# A nanobody interface with Drosophila ribosomal protein uL5

The starting design was a 118-residue nanobody modelled against uL5, a protein of the large ribosomal subunit of Drosophila melanogaster.

Target sequence: MAAVTKKIKRDPAKNPMRDLHIRKLCLNICVGESGDRLTRAAKVLEQLTGQQPVFSKARYTVRSFGIRRNEKIAVHCTVRGAKAEEILERGLKVREYELRRENFSSTGNFGFGIQEHIDLGIKYDPSIGIYGLDFYVVLGRPGYNVNHRKRKSGTVGFQHRLTKEDAMKWFQQKYDGIILNTKK

Starting nanobody: EVQLVESGGGLVQPGGSLTLSCAASGFTVSSFIMAWYRQAPGKKRELVAAIFPSGNTLYMDSVKGRFTISRDNAKNSVYLQMNSLRAEDTAVYYCARGNGDTDLFDSWGQGTLVTVSS

The predicted pose of the binder on its target:
């Protein structure tokens, strides 16, 4: 009788869905105008990321509310993998690894800005100038893409969801980061 | 308890100036995208100006060169300096807070009325 069936069991306590990683790093420089300044801002992102940046009209404005702009006023890049981790740590170093709870979103992402890109260790070049840079970090777990579709009434499993607290713990653990009290 | 309280609205003649203020509490203004929106009667709400955590700014075309958004992190406040006002600038102006990974503004003030007429 060969009724004995071998079964491979996964240990639930070692669920890979608990291993957060940087899904993508979005970098944005909004100049507010086209022309030479926008081109110079694009060079900053290209030097930082090694990628061709994307020009956009209004990443955070006038999406559905009226006036449409035809001219490009911002540049951005999406960076992934090891390069994203490198650039993020350089930006966090400028912030002295200190963020506030409000920097973290309810969906487990976080963002911050730096006022001068040269603080990332980029050599000052008078022909380019100095630009502020906004960082937006999207975290993820294996299986994260289910949340992206939002069909069938948000049926993402409880263990697949990213929360504000998850992102904060990840930041604290990975970078020995400090979360400051919210200003009253 | 996030709060945004606008002030500084009023009646002004064309060509005049006003400074709007937005006092924020319950969060740090430098951590968010802060914006001024406006809504004239019978029109859709429109973005006027925004300031990013980086300090970068953005303006709608019709106000560029006339309006200046700024913030004072020590007072946890955002301002809109409006110069060379026109009748078309008549609207209720709203201060709003947004986060960096979405296009959504999740907190709004009650608004302050700006009327530009001779």
């Amino acid at each position: 009788m060969a009724a004995v069936t071998k079964k491979i069991k996964r240990d639930p306590a070692k669920n890979p869905m608990r291993d957060l990683h940087i899904r993508k790093l979005c970098l944005n420089i909004c100049v507010g105008e086209s022309g030479d300044r926008l081109t110079r801002a694009a060079k900053v992102l290209e030097q930082l990321t090694g990628q061709q940046p994307v020009f956009s009209k209004a990443r955070y404005t006038v999406r559905s509310f009226g006036i449409r702009r035809n001219e490009k006023i911002a540049v951005h890049c999406t960076v992934r993998g090891a390069k994203a981790e490198e650039i993020l740590e350089r930006g966090l170093k400028v912030r002295e690894y200190e963020l506030r709870r409000e920097n973290f979103s309810s969906t487990g992402n976080f963002g911050f800005g730096i006022q001068e890109h040269i603080d990332l260790g980029i050599k000052y070049d008078p022909s380019i100038g100095i630009y502020g840079l906004d960082f937006y970090v999207v975290l993820g777990r294996p299986g994260y893409n289910v949340n992206h579709r939002k069909r069938k009434s948000g049926t993402v499993g409880f263990q697949h969801r990213l929360t504000k607290e998850d992102a904060m713990k990840w930041f604290q653990q990975k970078y020995d980061g400090i979360i400051l009290n919210t200003k009253k | 308890e996030v709060q945004l309280v606008e002030s500084g609205g009023g009646l002004v003649q064309p060509g005049g100036s006003l400074t709007l203020s937005c006092a924020a509490s319950g969060f740090t203004v430098s951590s968010f995208i802060m914006a001024w929106y406006r809504q004239a009667p019978g029109k859709k709400r429109e973005l006027v100006a925004a300031i990013f955590p980086s300090g970068n700014t953005l303006y709608m075309d019709s106000v560029k060169g006339r309006f200046t958004i700024s913030r004072d992190n020590a007072k946890n406040s955002v301002y809109l300096q409006m110069n060379s006002l026109r009748a078309e600038d008549t609207a209720v102006y709203y201060c709003a807070r947004g986060n960096g990974d979405t296009d959504l503004f999740d907190s709004w003030g009650q608004g302050t009325l700006v009327t530009v007429s001779s």

Its CDR1 lay against target Y60, R100 and E102, while CDR2 covered a patch around target C30 and G132 to D134. Framework residues added contacts, but CDR3 made no steady ones. All structures and binding effects here are model predictions, and experiments might show otherwise. Numbering is sequential along each chain, not by an antibody scheme, and mutated positions always belong to the nanobody.

## CDR1, CDR3 and neighbouring CDR2 positions

The first design combined I to E at position 33, G to F at 98 and L to Q at 104. I33 had rested on target Y60, G98 had no steady partner, and L104 had grazed target R63. Predicted affinity was far higher, and this became the working design. E33 and F98 both met target Y60, E33 with a hydrogen bond, and binder D101 gained hydrogen bonds to target S106. Either patch may have contributed; no mutation was isolated.

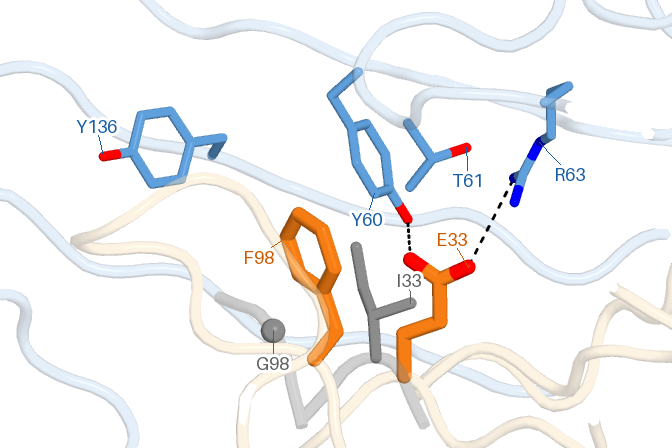
I to E at 33 and G to F at 98 near target Y60, with old side chains gray, new ones orange and target residues blue. Only one of the repeated predictions is pictured each time, with dashes for its possible hydrogen bonds; some don't hold up in repeat predictions, and the text doesn't count them.

D to L at position 103 replaced a residue with no lasting contact. Predicted affinity hardly moved, and the mutation was not kept. Leucine likewise found no partner.

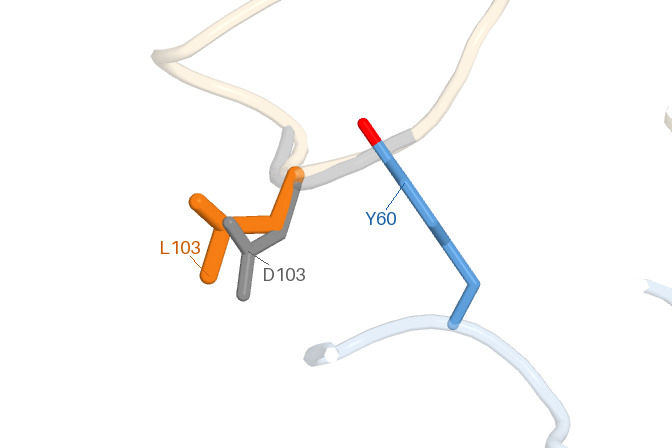
D to L at 103, with target Y60.

Next came E to D at position 33, L to A at 58 and Q to E at 104. E33 had bonded to target Y60, L58 had touched target C30 and I73, and Q104 was free. The calculation showed no clear preference, so the working design stood. D33 kept the hydrogen bond, whereas A58 scarcely reached the target. A new bond from binder Y37 to target S64 may have offset the lost packing.

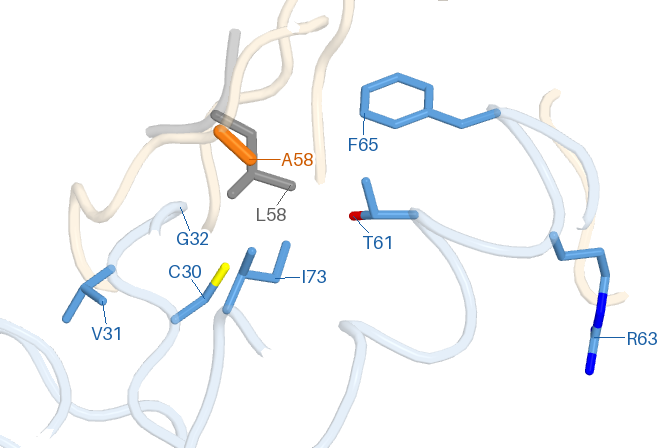
L to A at 58, with target C30, T61 and I73.

D to A at position 101 removed a carboxylate from a residue that lay against target S105 and hydrogen-bonded to the backbone and side chain of target S106. This was expected to hurt, and D101 stayed. Alanine made no steady contact, suggesting that this hydroxyl-rich loop needed a hydrogen-bond acceptor.

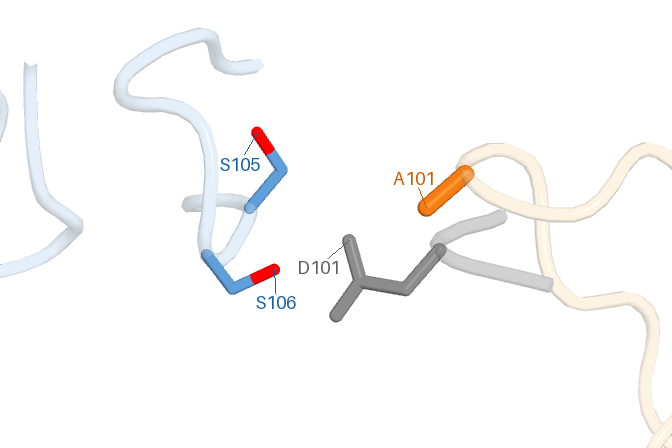
D to A at 101, with target S105 and S106.

Another design introduced F to Y at position 32, E to Y at 33 and F to Y at 98. F32 had contacted target E102, and the other two target Y60. It was predicted to bind far more weakly and was dropped. The nanobody could not be placed reliably, so crowding around target Y60 was only a conjecture.

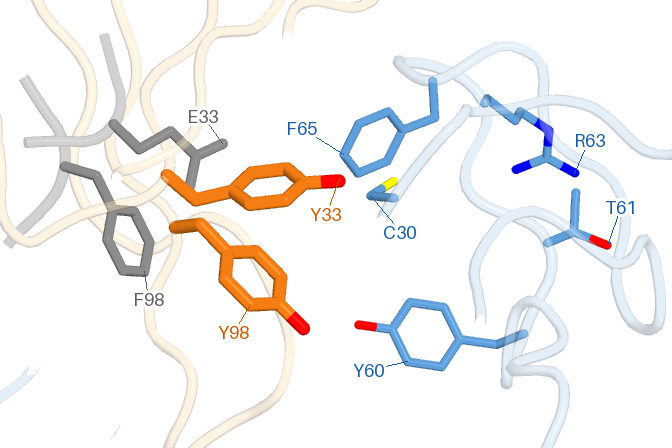
E to Y at 33 and F to Y at 98, with target Y60, T61 and F65.

The unengaged aspartate was changed again, D to Y at position 103. Predicted binding was about the same, and aspartate remained. Tyrosine leaned on target R59 and hydrogen-bonded to it, but binder E33 lost hold of target Y60, possibly an even trade.

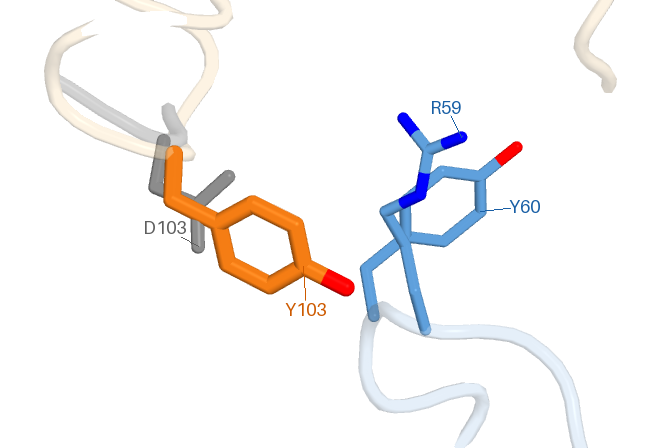
D to Y at 103, with target R59 and Y60.

S to K at position 31 came with P to Q at 53 and T to S at 57. S31 had hydrogen-bonded to target E102; P53 had brushed target G113 and D134, and T57 target C30 to G32. The calculation strongly disfavored the set, which was discarded. No dependable pose emerged to show which mutation was responsible.

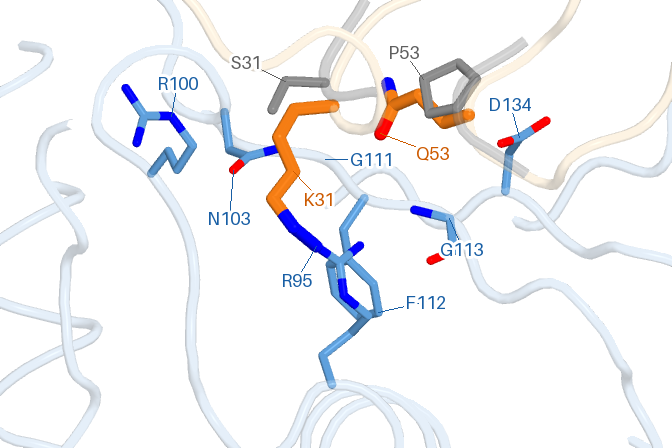
S to K at 31 and P to Q at 53, with target R100, G113 and D134.

## CDR3 and the target's central strands

G to L at position 100 added a side chain where glycine had made no stable contact. The design was predicted to bind more tightly and became the working design. Leucine settled against target Y136, and binder D101 gained a hydrogen bond to target S105. Covering the aromatic ring with a nonpolar group probably supplied the benefit.

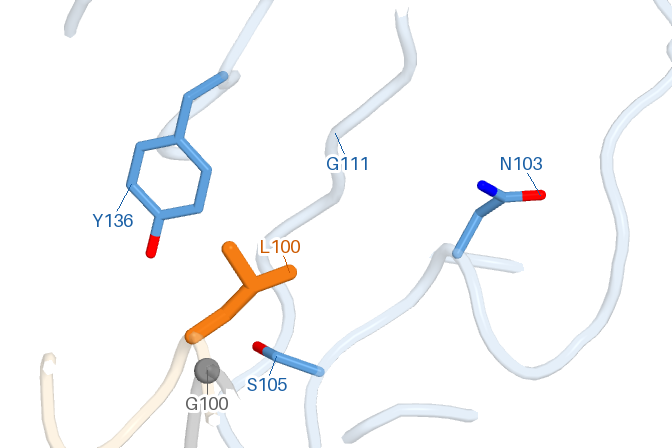
G to L at 100, with target S105 and Y136.

On this background, D to L at position 103 was repeated, with the D103 backbone now bonded to target R63. It was expected neither to help nor to hurt and was left out. Leucine only skimmed target R59, while binder E33 formed a possibly compensating salt bridge to that arginine.

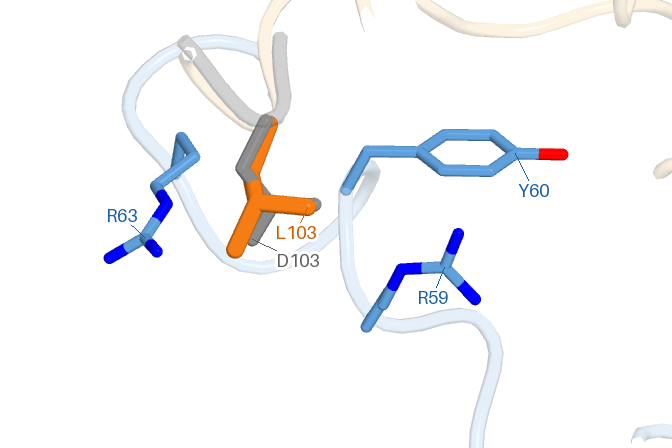
D to L at 103, with target R59, Y60 and R63.

The next design joined E to M at position 33, P to R at 53 and D to E at 103. E33 had grazed target T61, P53 had grazed target F112, G113 and D134, and D103 had bonded to target R63. Predicted affinity was essentially level, and none was adopted. M33 contacted target Y60 and F65, and R53 bonded to the backbone of target G111. E103 lost the bond to target R63, so gains and losses may have cancelled.

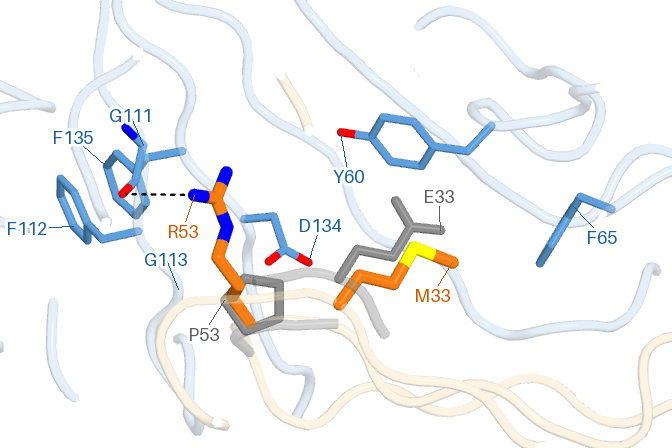
P to R at 53 and E to M at 33, with target Y60, F65 and G111.

F to H at position 105 altered a residue in slight contact with target T61. The calculation disfavored it, and F105 was retained. Histidine hydrogen-bonded to target Y60 and touched target F65, gains that did not explain the result. Phenylalanine may have supported the nanobody's own loop better.

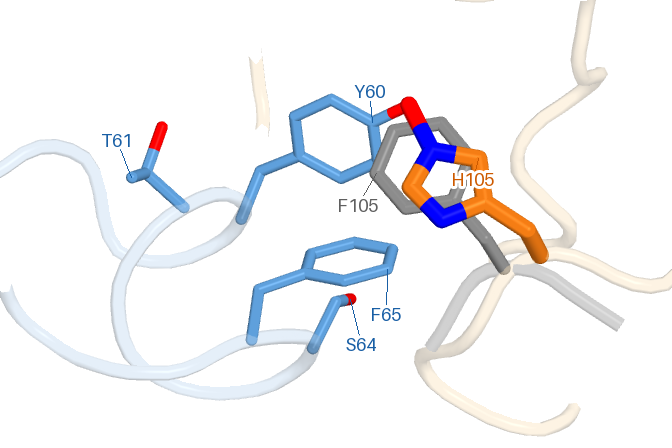
F to H at 105, with target Y60, T61 and F65.

## CDR2 and the surface around target Y60

P to R at position 53 was then made alone, replacing the proline that lightly touched target F112, G113 and D134. Predicted affinity was higher, and the working design took up R53. It lay along target G111 and F112, bonded to the backbone of the former, and bonded through its own backbone to target D134. Arginine's reach and its backbone NH, which proline lacks, plausibly both helped. Its earlier companion mutations may have masked this benefit.

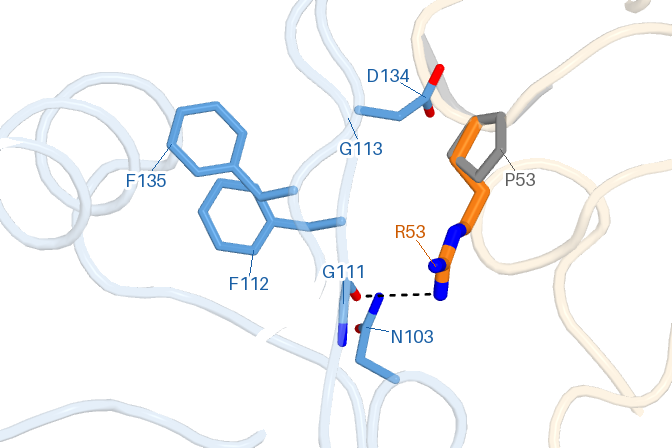
P to R at 53, with target G111, F112 and D134.

T to L at position 28, N to V at 56 and L to W at 58 followed together. T28 had contacted target R100 and E102, N56 had bonded to the backbones of target C30 and G132, and L58 had touched target G32 and I73. Much weaker binding was predicted, and the set was rejected. With no trustworthy pose, lost asparagine bonds and tryptophan's bulk remained untested explanations.

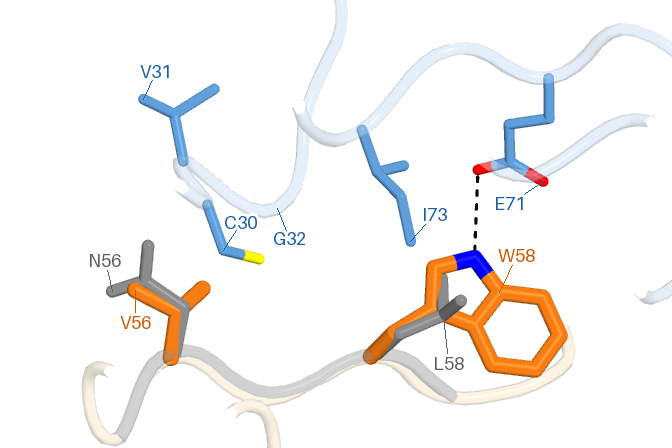
N to V at 56 and L to W at 58, with target C30, G32 and I73 and the old binder overlaid on the new pose.

F to N at position 98 removed the ring resting on target Y60. The calculation was indifferent, and F98 stayed. Asparagine barely reached that tyrosine, suggesting that the aromatic contact was dispensable in this background.

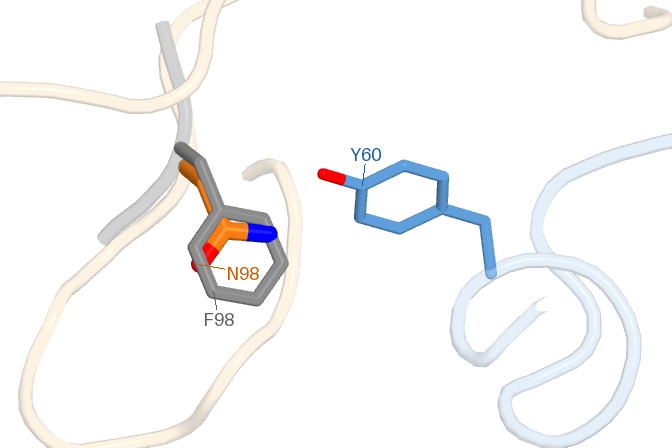
F to N at 98, with target Y60.

S to L at position 54 changed a serine that sat against target G113, G132 and L133 and hydrogen-bonded to target D134. Predicted affinity was far lower, so serine was kept. No reliable pose was found, but leucine has no hydroxyl and was probably too large for this site.

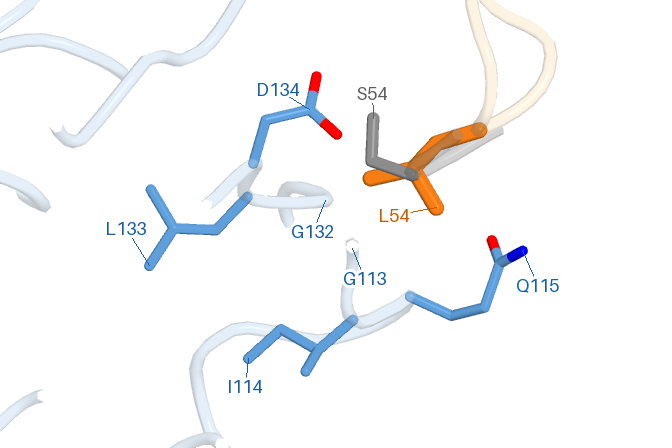
S to L at 54, with target G113, G132, L133 and D134.

A further design carried S to D at position 31, E to L at 33 and R to E at 53. S31 had bonded to target E102, E33 had touched target Y60, and R53 had engaged target G111, F112 and D134. The combination was expected to hurt greatly and was set aside. The nanobody adopted a different pose, with D31 unengaged and both L33 and E53 on target Y60. Repulsion from target E102 and D134 may have displaced the new carboxylates.

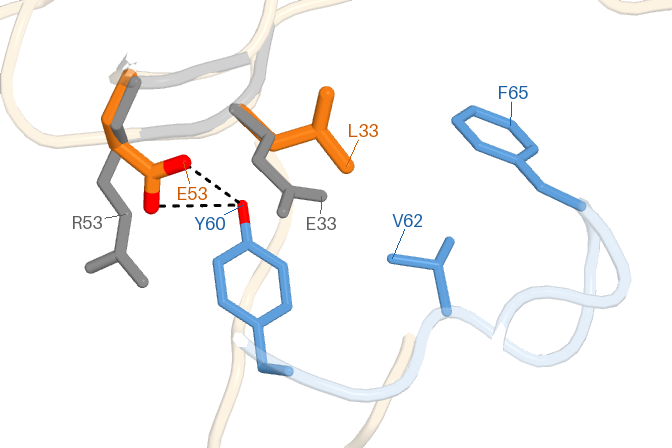
R to E at 53 and E to L at 33, with target Y60, V62 and F65 and the old binder overlaid on the new pose.

F to Y at position 98 added a hydroxyl to the ring contacting target Y60. Predicted binding was little changed, and the working design was unaltered. Tyrosine kept that contact and hydrogen-bonded to target R59, perhaps balanced by losses elsewhere, including the bond from binder S31 to target E102.

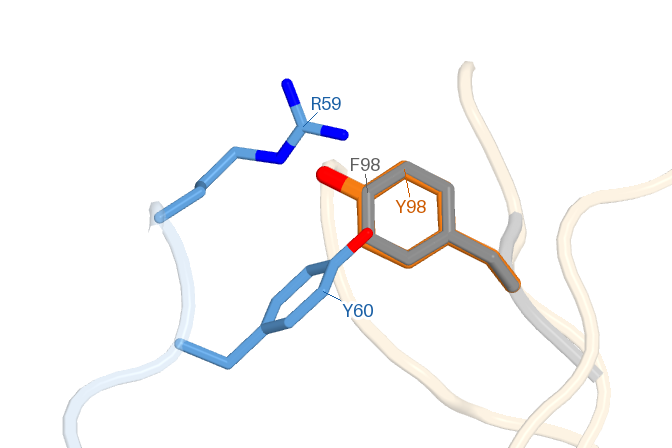
F to Y at 98, with target R59 and Y60.

R to E at position 53, by itself, reversed the charge of the residue touching target G111, F112 and D134. It was heavily disfavored by the calculation and was not retained. Glutamate lost arginine's contacts and sat near the negatively charged target D134, making repulsion a likely contributor.

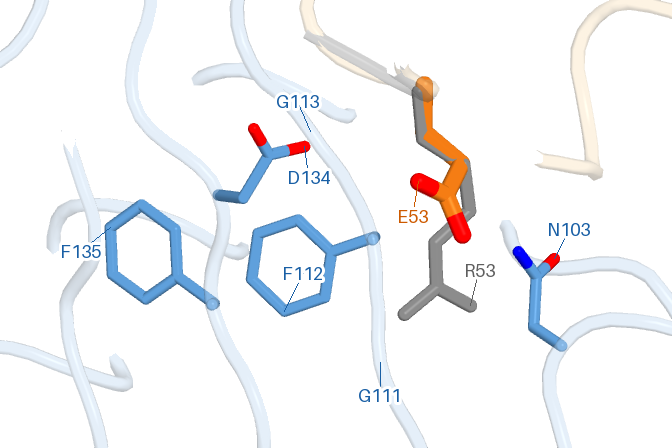
R to E at 53, with target G111, F112 and D134.

## The whole interface

The best design, predicted to bind far more tightly than the start, carried I to E at position 33, P to R at 53, G to F at 98, G to L at 100 and L to Q at 104.

Final nanobody: EVQLVESGGGLVQPGGSLTLSCAASGFTVSSFEMAWYRQAPGKKRELVAAIFRSGNTLYMDSVKGRFTISRDNAKNSVYLQMNSLRAEDTAVYYCARFNLDTDQFDSWGQGTLVTVSS

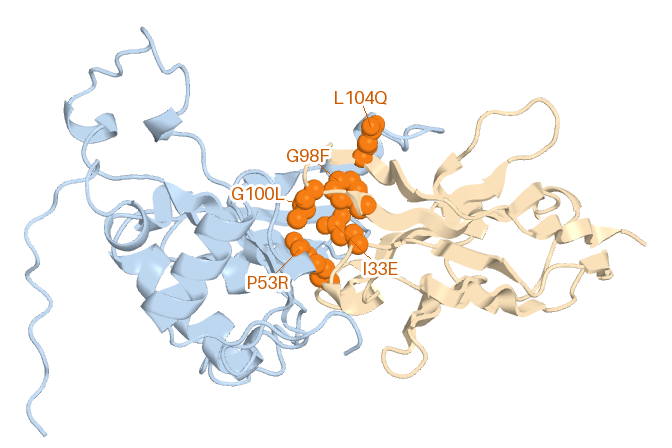
The final complex, with the target pale blue, the nanobody pale orange and side chains that differ from the start as orange spheres.

The predictions favored a CDR2 fitted closely around target D134, with arginine at binder position 53 and a small hydrogen-bonding serine at 54. In CDR3 they favored nonpolar leucine at 100 against target Y136 and aspartate at 101 accepting hydrogen bonds from target S106. Binder T28 and S31 held target E102, and binder N56 held the target backbone, though none was mutated alone.

The surface around target R59 and Y60 appeared more tolerant. Binder position 98 accepted phenylalanine, tyrosine or asparagine, and substitutions at 103 mattered little where tried. Glutamate at 33 belonged to a strongly favored combination, but its share was unresolved.

The predictions argued against negative charge at 53, bulk at 54, removal of the acceptor at 101 and histidine at 105. They also argued against judging a design by added contacts alone, since several such designs left predicted affinity unchanged or lower.